Client: One lysine on a helix of my target, a KTSC domain-containing protein, meets both CDR1 and CDR2 of my starting nanobody. I'd like to understand the site around it.
The target sequence: MDRIRIKSNDLKSVGYDESMQTLEIEFHHGGVYQYFGVPKKIYDGLMKSVLSHGQYHTRYIKNRYRHEKSL
The starting nanobody: DVQLVESGGGLVQAGGSLRVSCAASGRTSDIFIMGWFRQAPGKEREFVAAIEDLGGETYYADSVKGRFTISRDSAKNTVYLQMNSLKPEDTAVYYCAAGDRFVEPEDFSEEYVDYWGQGTQVTVSS

The predicted pose of the binder on its target:
């Protein structure tokens, strides 16, 4: 999946596939994770939030969607 | 862009009820939060209530808790403010507000408002 680099302490790059509703996050500490069944509005919120990307991820993504580490 | 149009303001006696509406049009898919502010004559504009678009969480100013209810329709293009047990101190111009960035409702202040409506007058007579 294509990802864009973002300015974040915790997240290095983020990609989203709307047709598959799949969010992919690369972390600075290493590891790439895919999150499944993620609505586009959740992705848009990650990219347009006053919260830090790490705070948003923790509150609205990490424990709300099934995910897999894909390295 | 986004346009906000308020309606439903008017004159009501103390103890009465009124519902104001805000219809959003344009690029409404960019909206993450909507709410209401009000401005009484000679006072600064103050926060009343907000509802965010991800989970529908709400927040109310202490002065209106238990009396006012903010809600959104299924299309999420219109928000409502149901105002019950109205008091003369609720007299104000009520402004619809919207933000195109996600913010928690309790932190929604004028600095996070990207779009304003023109306002609708609510007058509560004693």
């Amino acid at each position: 999946m294509d990802r864009i680099r973002i300015k974040s302490n915790d997240l290095k790059s983020v990609g989203y596939d709307e047709s598959m509703q799949t969010l992919e996050i690369e972390f600075h500490h290493g590891g790439v994770y895919q999150y499944f069944g993620v609505p586009k509005k959740i992705y848009d919120g990650l990219m347009k939030s006053v919260l830090s990307h790490g705070q948003y991820h923790t509150r609205y993504i990490k424990n709300r969607y099934r995910h897999e580490k894909s390295l | 862009d986004v346009q906000l149009v308020e309606s439903g303001g008017g004159l009501v006696q103390a103890g009465g009820s009124l519902r104001v509406s805000c219809a959003a049009s344009g690029r409404t898919s960019d909206i993450f939060i909507m709410g209401w502010f009000r401005q009484a004559p000679g006072k600064e504009r103050e926060f009343v209530a907000a509802i965010e678009d991800l989970g529908g969480e709400t927040y109310y100013a202490d002065s209106v808790k238990g009396r006012f209810t903010i809600s959104r329709d299924s299309a999420k293009n219109t928000v409502y403010l149901q105002m019950n047990s109205l008091k003369p101190e609720d007299t104000a111009v009520y402004y619809c507000a919207a933000g195109d960035r996600f913010v928690e409702p309790e932190d929604f202040s004028e600095e996070y408002v990207d779009y304003w409506g023109q306002g609708t007058q609510v007058t509560v007579s004693s």

Consultant: That is the target's K41, numbering each chain sequentially rather than by an antibody scheme. It forms a salt bridge with the binder's D53 and hydrogen bonds with the backbone of S29 and I31. The binder's F32 and L54 lie against the target's helices, while CDR3 reaches the loop from K48 to L51, along with Y56, R59 and Y60. All structures and binding effects here are model predictions, with no experiment behind them.

Client: The first step is F102->V, in CDR3. What happens?

Consultant: It is predicted to strengthen binding greatly, and becomes the best design so far. The phenylalanine lies against the target's S49, L51, Y56 and Y60. Valine keeps S49 and Y56, adds G45, and preserves the backbone hydrogen bonds to K48 and V50. Elsewhere, the binder's E104 loses its hydrogen bond to Y60, but E52 gains a salt bridge with R59, and L54 reaches Y60 and R64. The smaller side chain probably lets CDR2 settle closer.

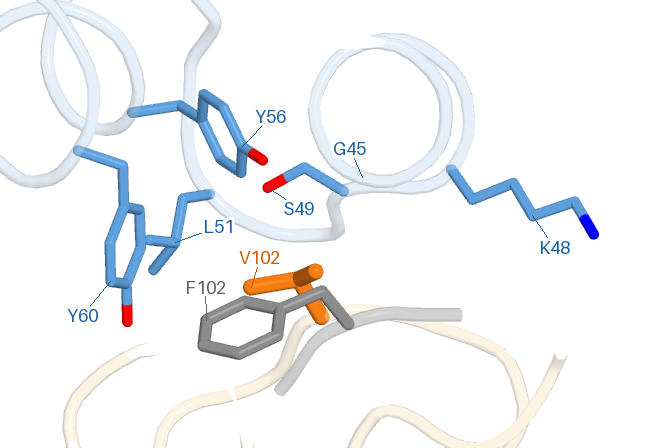
F102->V beside the target's G45, K48, S49, L51, Y56 and Y60, with the old side chain gray, the new one orange and target residues blue. Only one of the repeated predictions is pictured each time, with dashes for its possible hydrogen bonds; a bond that most other predictions lack is treated as absent in the text.

Client: With that valine in place, what about S29->G in CDR1?

Consultant: It ranks about the same, so serine stays. In the best design so far, S29 only grazes the target's K41. Glycine makes a backbone hydrogen bond to that lysine, while the binder's E57 loses a salt bridge with R59. These may offset each other, and a backbone bond needs no particular side chain.

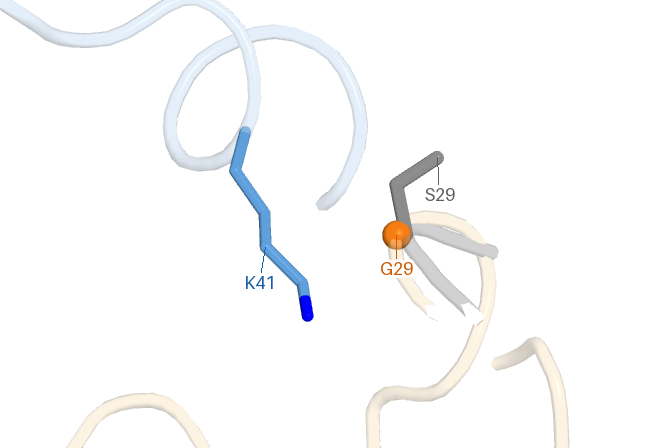
S29->G near the target's K41.

Client: How does E104->I, in CDR3, fare?

Consultant: This substitution is expected to enhance affinity, and it is carried forward. Glutamate touches the target's L51 and forms a salt bridge with R59. Isoleucine gives up the charge pairing but rests against both residues, and the binder's E52 gains contact with Y60. Arginine has a hydrocarbon stretch below its charged tip, so together with leucine it can offer a greasy surface. Covering that surface seems worth more than this salt bridge.

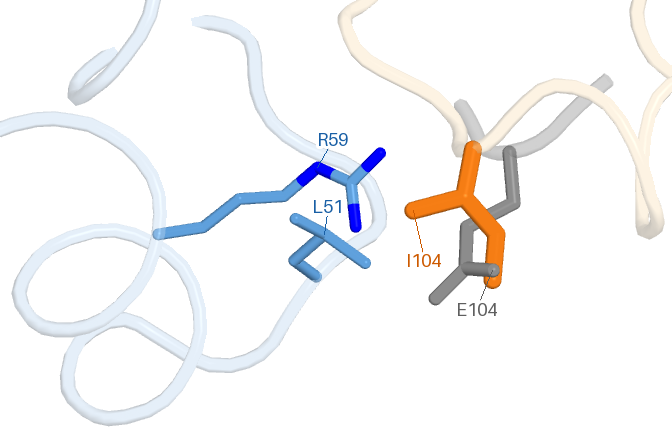
E104->I with the target's L51 and R59.

Client: And V103->Y, next door?

Consultant: It ranks far lower, and valine is kept. V103 sits against the target's V50, a pairing of small hydrophobic side chains. With tyrosine, the model finds no reliable way to place the binder, so there are no new contacts to read. The ring may be too bulky beside the backbone bonds made by V102.

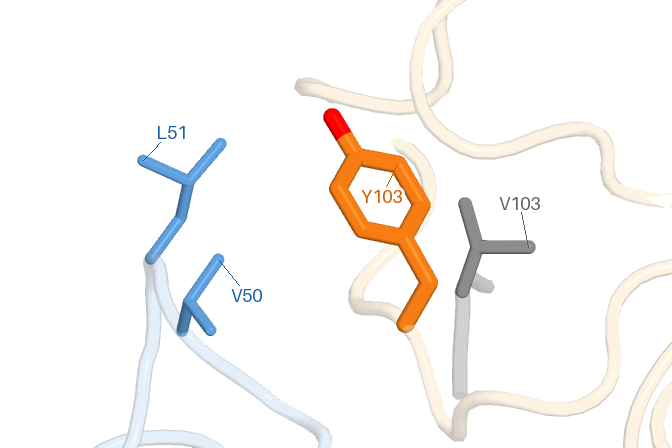
V103->Y by the target's V50 and L51.

Client: What does P105->E do, further along CDR3?

Consultant: A large loss of affinity is predicted, so proline remains. It only brushes the target's R59, and the glutamate variant has no trustworthy bound arrangement, even though an acid might seem to suit an arginine. So faint a contact doesn't explain the result. Proline restricts the backbone, and it may hold CDR3 in the shape its neighbors need.

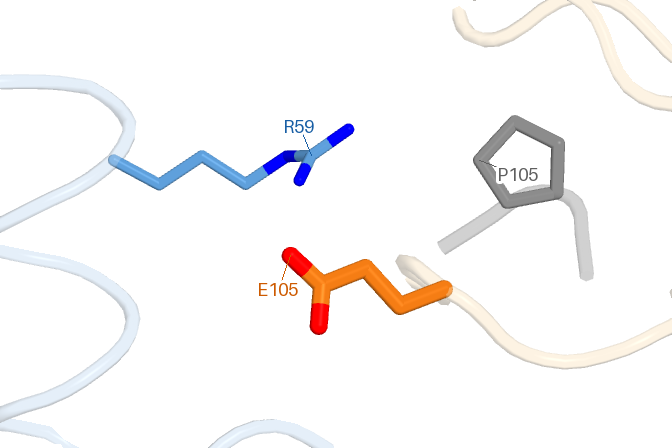
P105->E near the target's R59, with the variant laid onto the earlier design's pose.

Client: In CDR2, what comes of E52->N?

Consultant: That is expected to hurt, and it is not adopted. Glutamate forms a salt bridge with the target's R59 and both touches and hydrogen bonds to Y60. The shorter, neutral asparagine keeps only the hydrogen bond. The binder's F32 picks up K48 and E57 picks up Y60, but these apparently don't compensate. At this stage, the charge at position 52 seems useful.

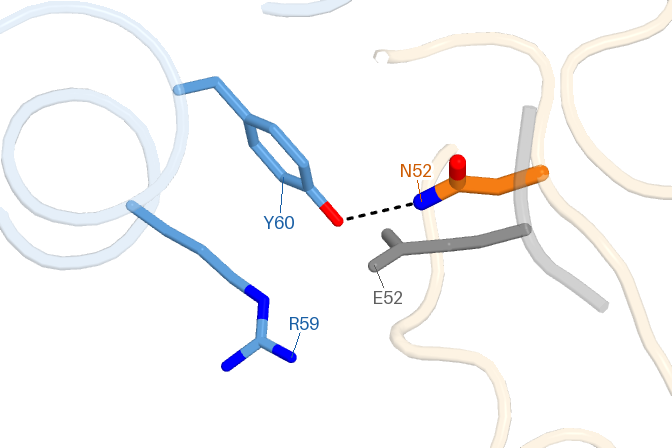
E52->N with the target's R59 and Y60.

Client: What about F32->I, in CDR1?

Consultant: Binding is predicted to weaken sharply, and phenylalanine stays. Its ring lies across the target's K41, D44 and G45, whereas the isoleucine variant cannot be placed with confidence. Glycine has no side chain, so G45 leaves a shallow stretch of helix that a flat ring can cover. A branched chain probably fits it poorly.

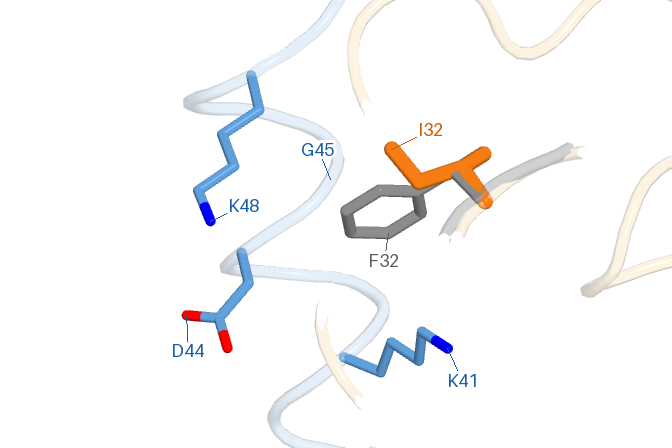
F32->I by the target's K41, D44, G45 and K48, with the variant superimposed on the earlier design's pose.

Client: And F32->L, at the same position?

Consultant: It too ranks far lower and is dropped. No dependable complex emerges to replace the ring's contacts with the target's K41, D44 and G45. Leucine branches further from the backbone than isoleucine, yet fares similarly. I infer that being hydrophobic isn't enough here, and that the ring's size or flatness matters.

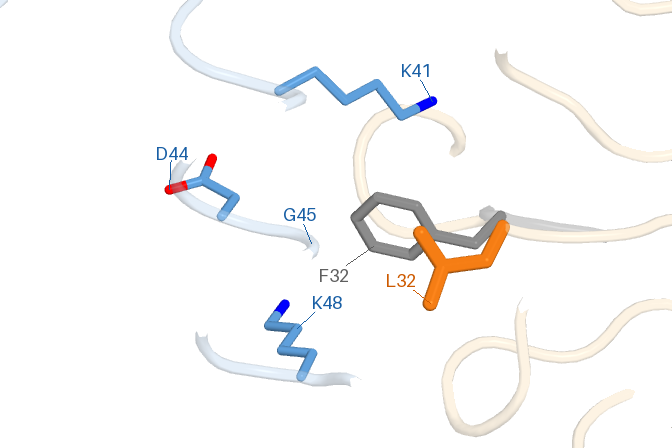
F32->L overlaid on the earlier design's pose, beside the target's K41, D44, G45 and K48.

Client: How does G55->I, in CDR2, turn out?

Consultant: It is expected to help, and joins V102 and I104 in the best design so far. Glycine scarcely reaches the target's Y60 and R64, while isoleucine nestles against both, plausibly covering the aromatic ring and the arginine's hydrocarbon stretch. Meanwhile the binder's E52 loses its salt bridge with R59 and its hydrogen bond and close contact with Y60. The new nonpolar contact appears to outweigh those losses.

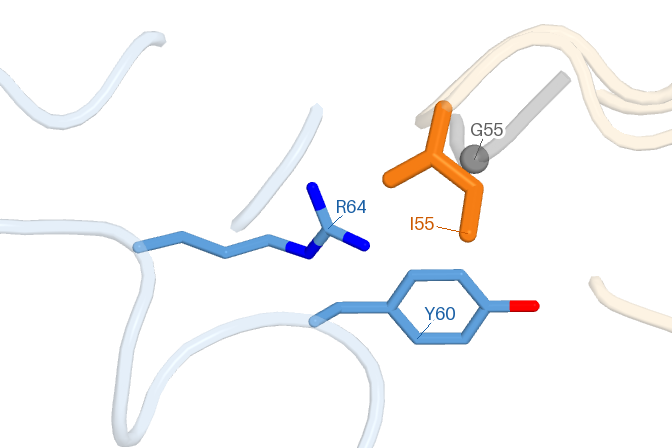
G55->I with the target's Y60 and R64.

Client: On that design, what does E52->D do?

Consultant: Predicted affinity is essentially unchanged, and glutamate is retained. Both acids make only glancing contact with the target's Y60. Since E52 no longer pairs with R59, shortening it probably has little to disrupt. The earlier asparagine faced a different comparison, because that salt bridge was still present.

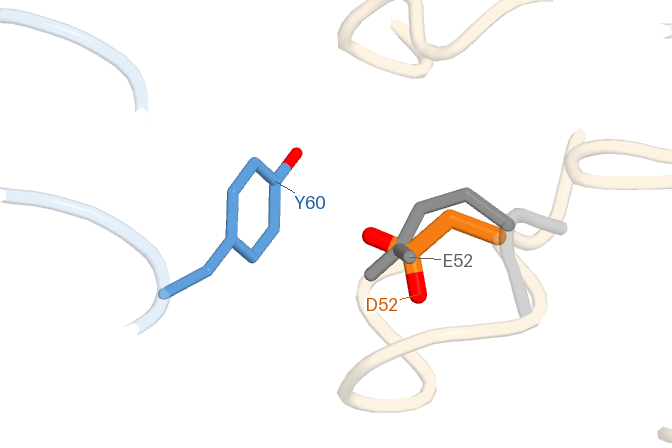
E52->D near the target's Y60.

Client: And L54->R, also in CDR2?

Consultant: This is expected to reduce affinity severely, so leucine stays. L54 tucks among the target's K41, I42, Y56 and Y60, a largely hydrophobic hollow. The arginine variant yields no credible placement. A long, charged side chain would be costly to bury there, and it might also be repelled by K41.

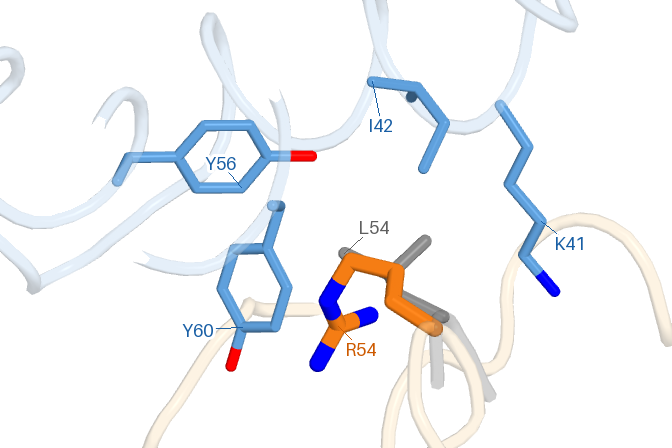
L54->R among the target's K41, I42, Y56 and Y60.

Client: What is the outlook for I55->D?

Consultant: It ranks lower, and isoleucine is kept. Aspartate still touches the target's Y60, and it exchanges isoleucine's nonpolar contact with R64 for a salt bridge. An exposed charge pair competes with water and often adds little. As at position 104, hydrophobic coverage beside an arginine seems preferable to pairing with its charge.

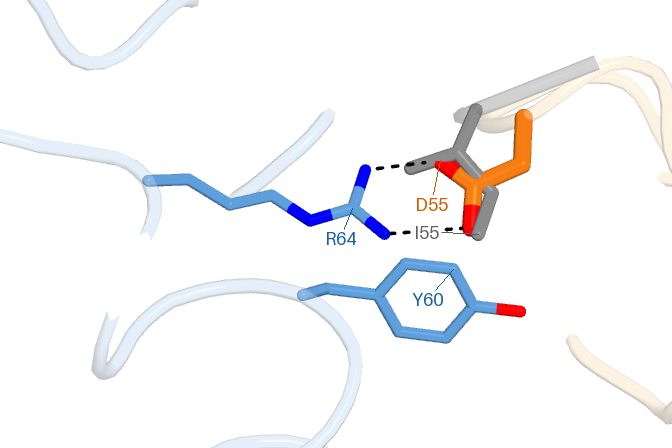
I55->D with the target's Y60 and R64.

Client: What about D30->S, in CDR1?

Consultant: No real change in binding is predicted, and aspartate remains. Neither side chain makes a lasting contact with the target, which probably explains why removing the charge matters so little.

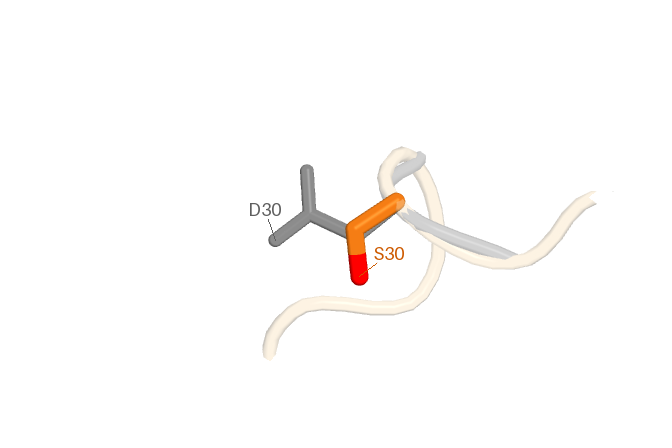
D30->S, with no target residue close enough to be drawn.

Client: How does D53->E, in CDR2, compare?

Consultant: It ranks level with the best design so far, which keeps its aspartate. D53 forms a salt bridge with the target's K41, whereas the longer glutamate simply lies against the lysine. That suggests the exact pairing is dispensable, though both variants are acidic, so the value of the charge itself remains open.

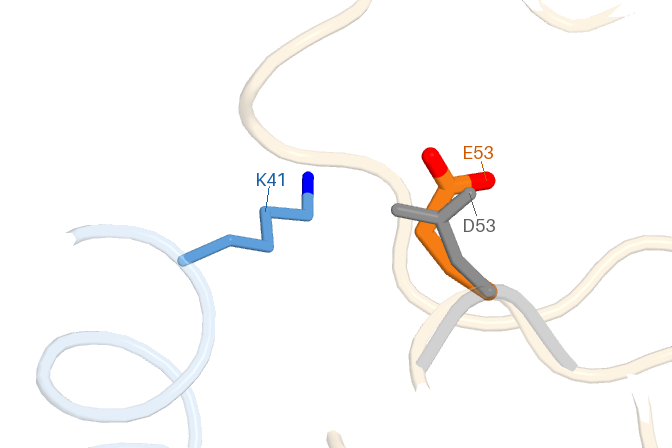
D53->E beside the target's K41.

Client: And E52->Y?

Consultant: It is expected to hurt badly and is set aside. Glutamate hardly meets the target's Y60 in this design, yet with tyrosine the model cannot settle on a bound position. Lost contact is an unlikely explanation. Since the shorter aspartate is tolerated, the ring may crowd the interface or the binder's own loops, though losing the charge could contribute.

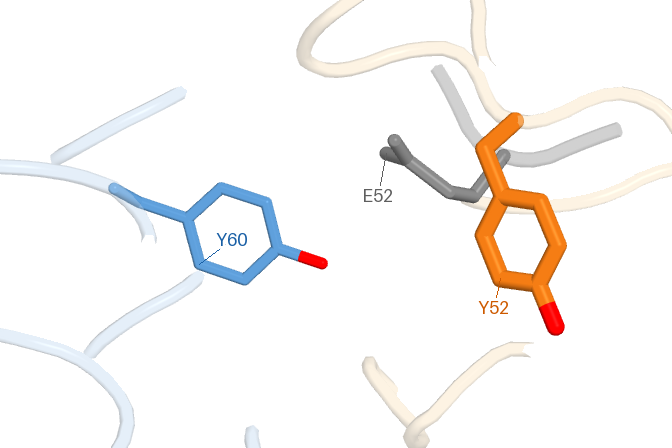
E52->Y near the target's Y60.

Client: What happens with I55->L?

Consultant: The expected effect on affinity is neutral, so isoleucine stays. Leucine rests against the same target residues, Y60 and R64, and the binder's R101 gains a contact with K48 without evident benefit. With glycine and aspartate both ranking below isoleucine, this position seems to want hydrophobic bulk, with some freedom of shape.

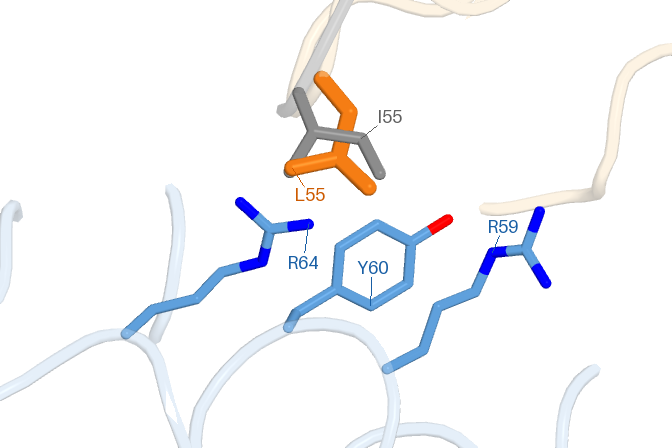
I55->L with the target's R59, Y60 and R64.

Client: Which design is best overall?

Consultant: The one carrying G55->I + F102->V + E104->I. It ranks far higher than the start, although its predicted interface is only moderately confident.
Its sequence: DVQLVESGGGLVQAGGSLRVSCAASGRTSDIFIMGWFRQAPGKEREFVAAIEDLIGETYYADSVKGRFTISRDSAKNTVYLQMNSLKPEDTAVYYCAAGDRVVIPEDFSEEYVDYWGQGTQVTVSS

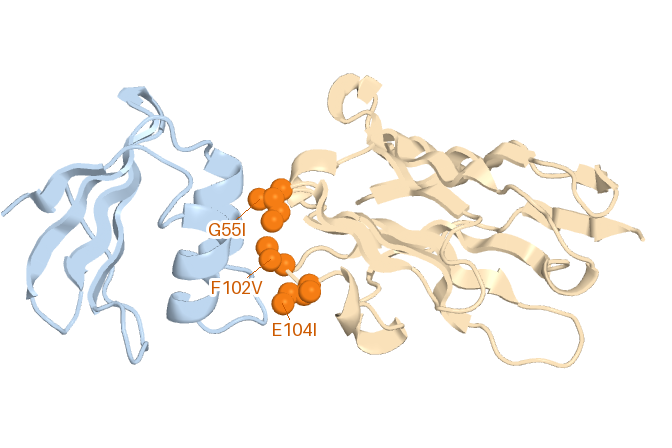
The whole final complex, with the target pale blue, the binder pale orange and the side chains that differ from the start as orange spheres.

Client: So what does this target want from a binder?

Consultant: The predictions favor close nonpolar contact, with each side chain sized to its spot. They favor the binder's aromatic F32 over the target's K41, D44, G45 and K48, and the hydrophobic L54 among I42, Y56 and Y60. In CDR3, a compact valine at 102 fits by G45, S49 and the tyrosines while its backbone bonds to K48 and V50. Valine at 103 covers V50, and proline at 105 probably supports the loop. Isoleucine at 104 suits L51 and R59, and isoleucine or leucine at 55 suits Y60 and R64.

The binder's positions 29, 30 and 53 tolerate the modest substitutions tried, and 52 accepts either acid. The predictions disfavor large rings at 52, 102 and 103, aliphatic replacements for F32, arginine at 54 and glutamate at 105. At 55 and 104, they favor lying against the target's arginines over forming salt bridges with them.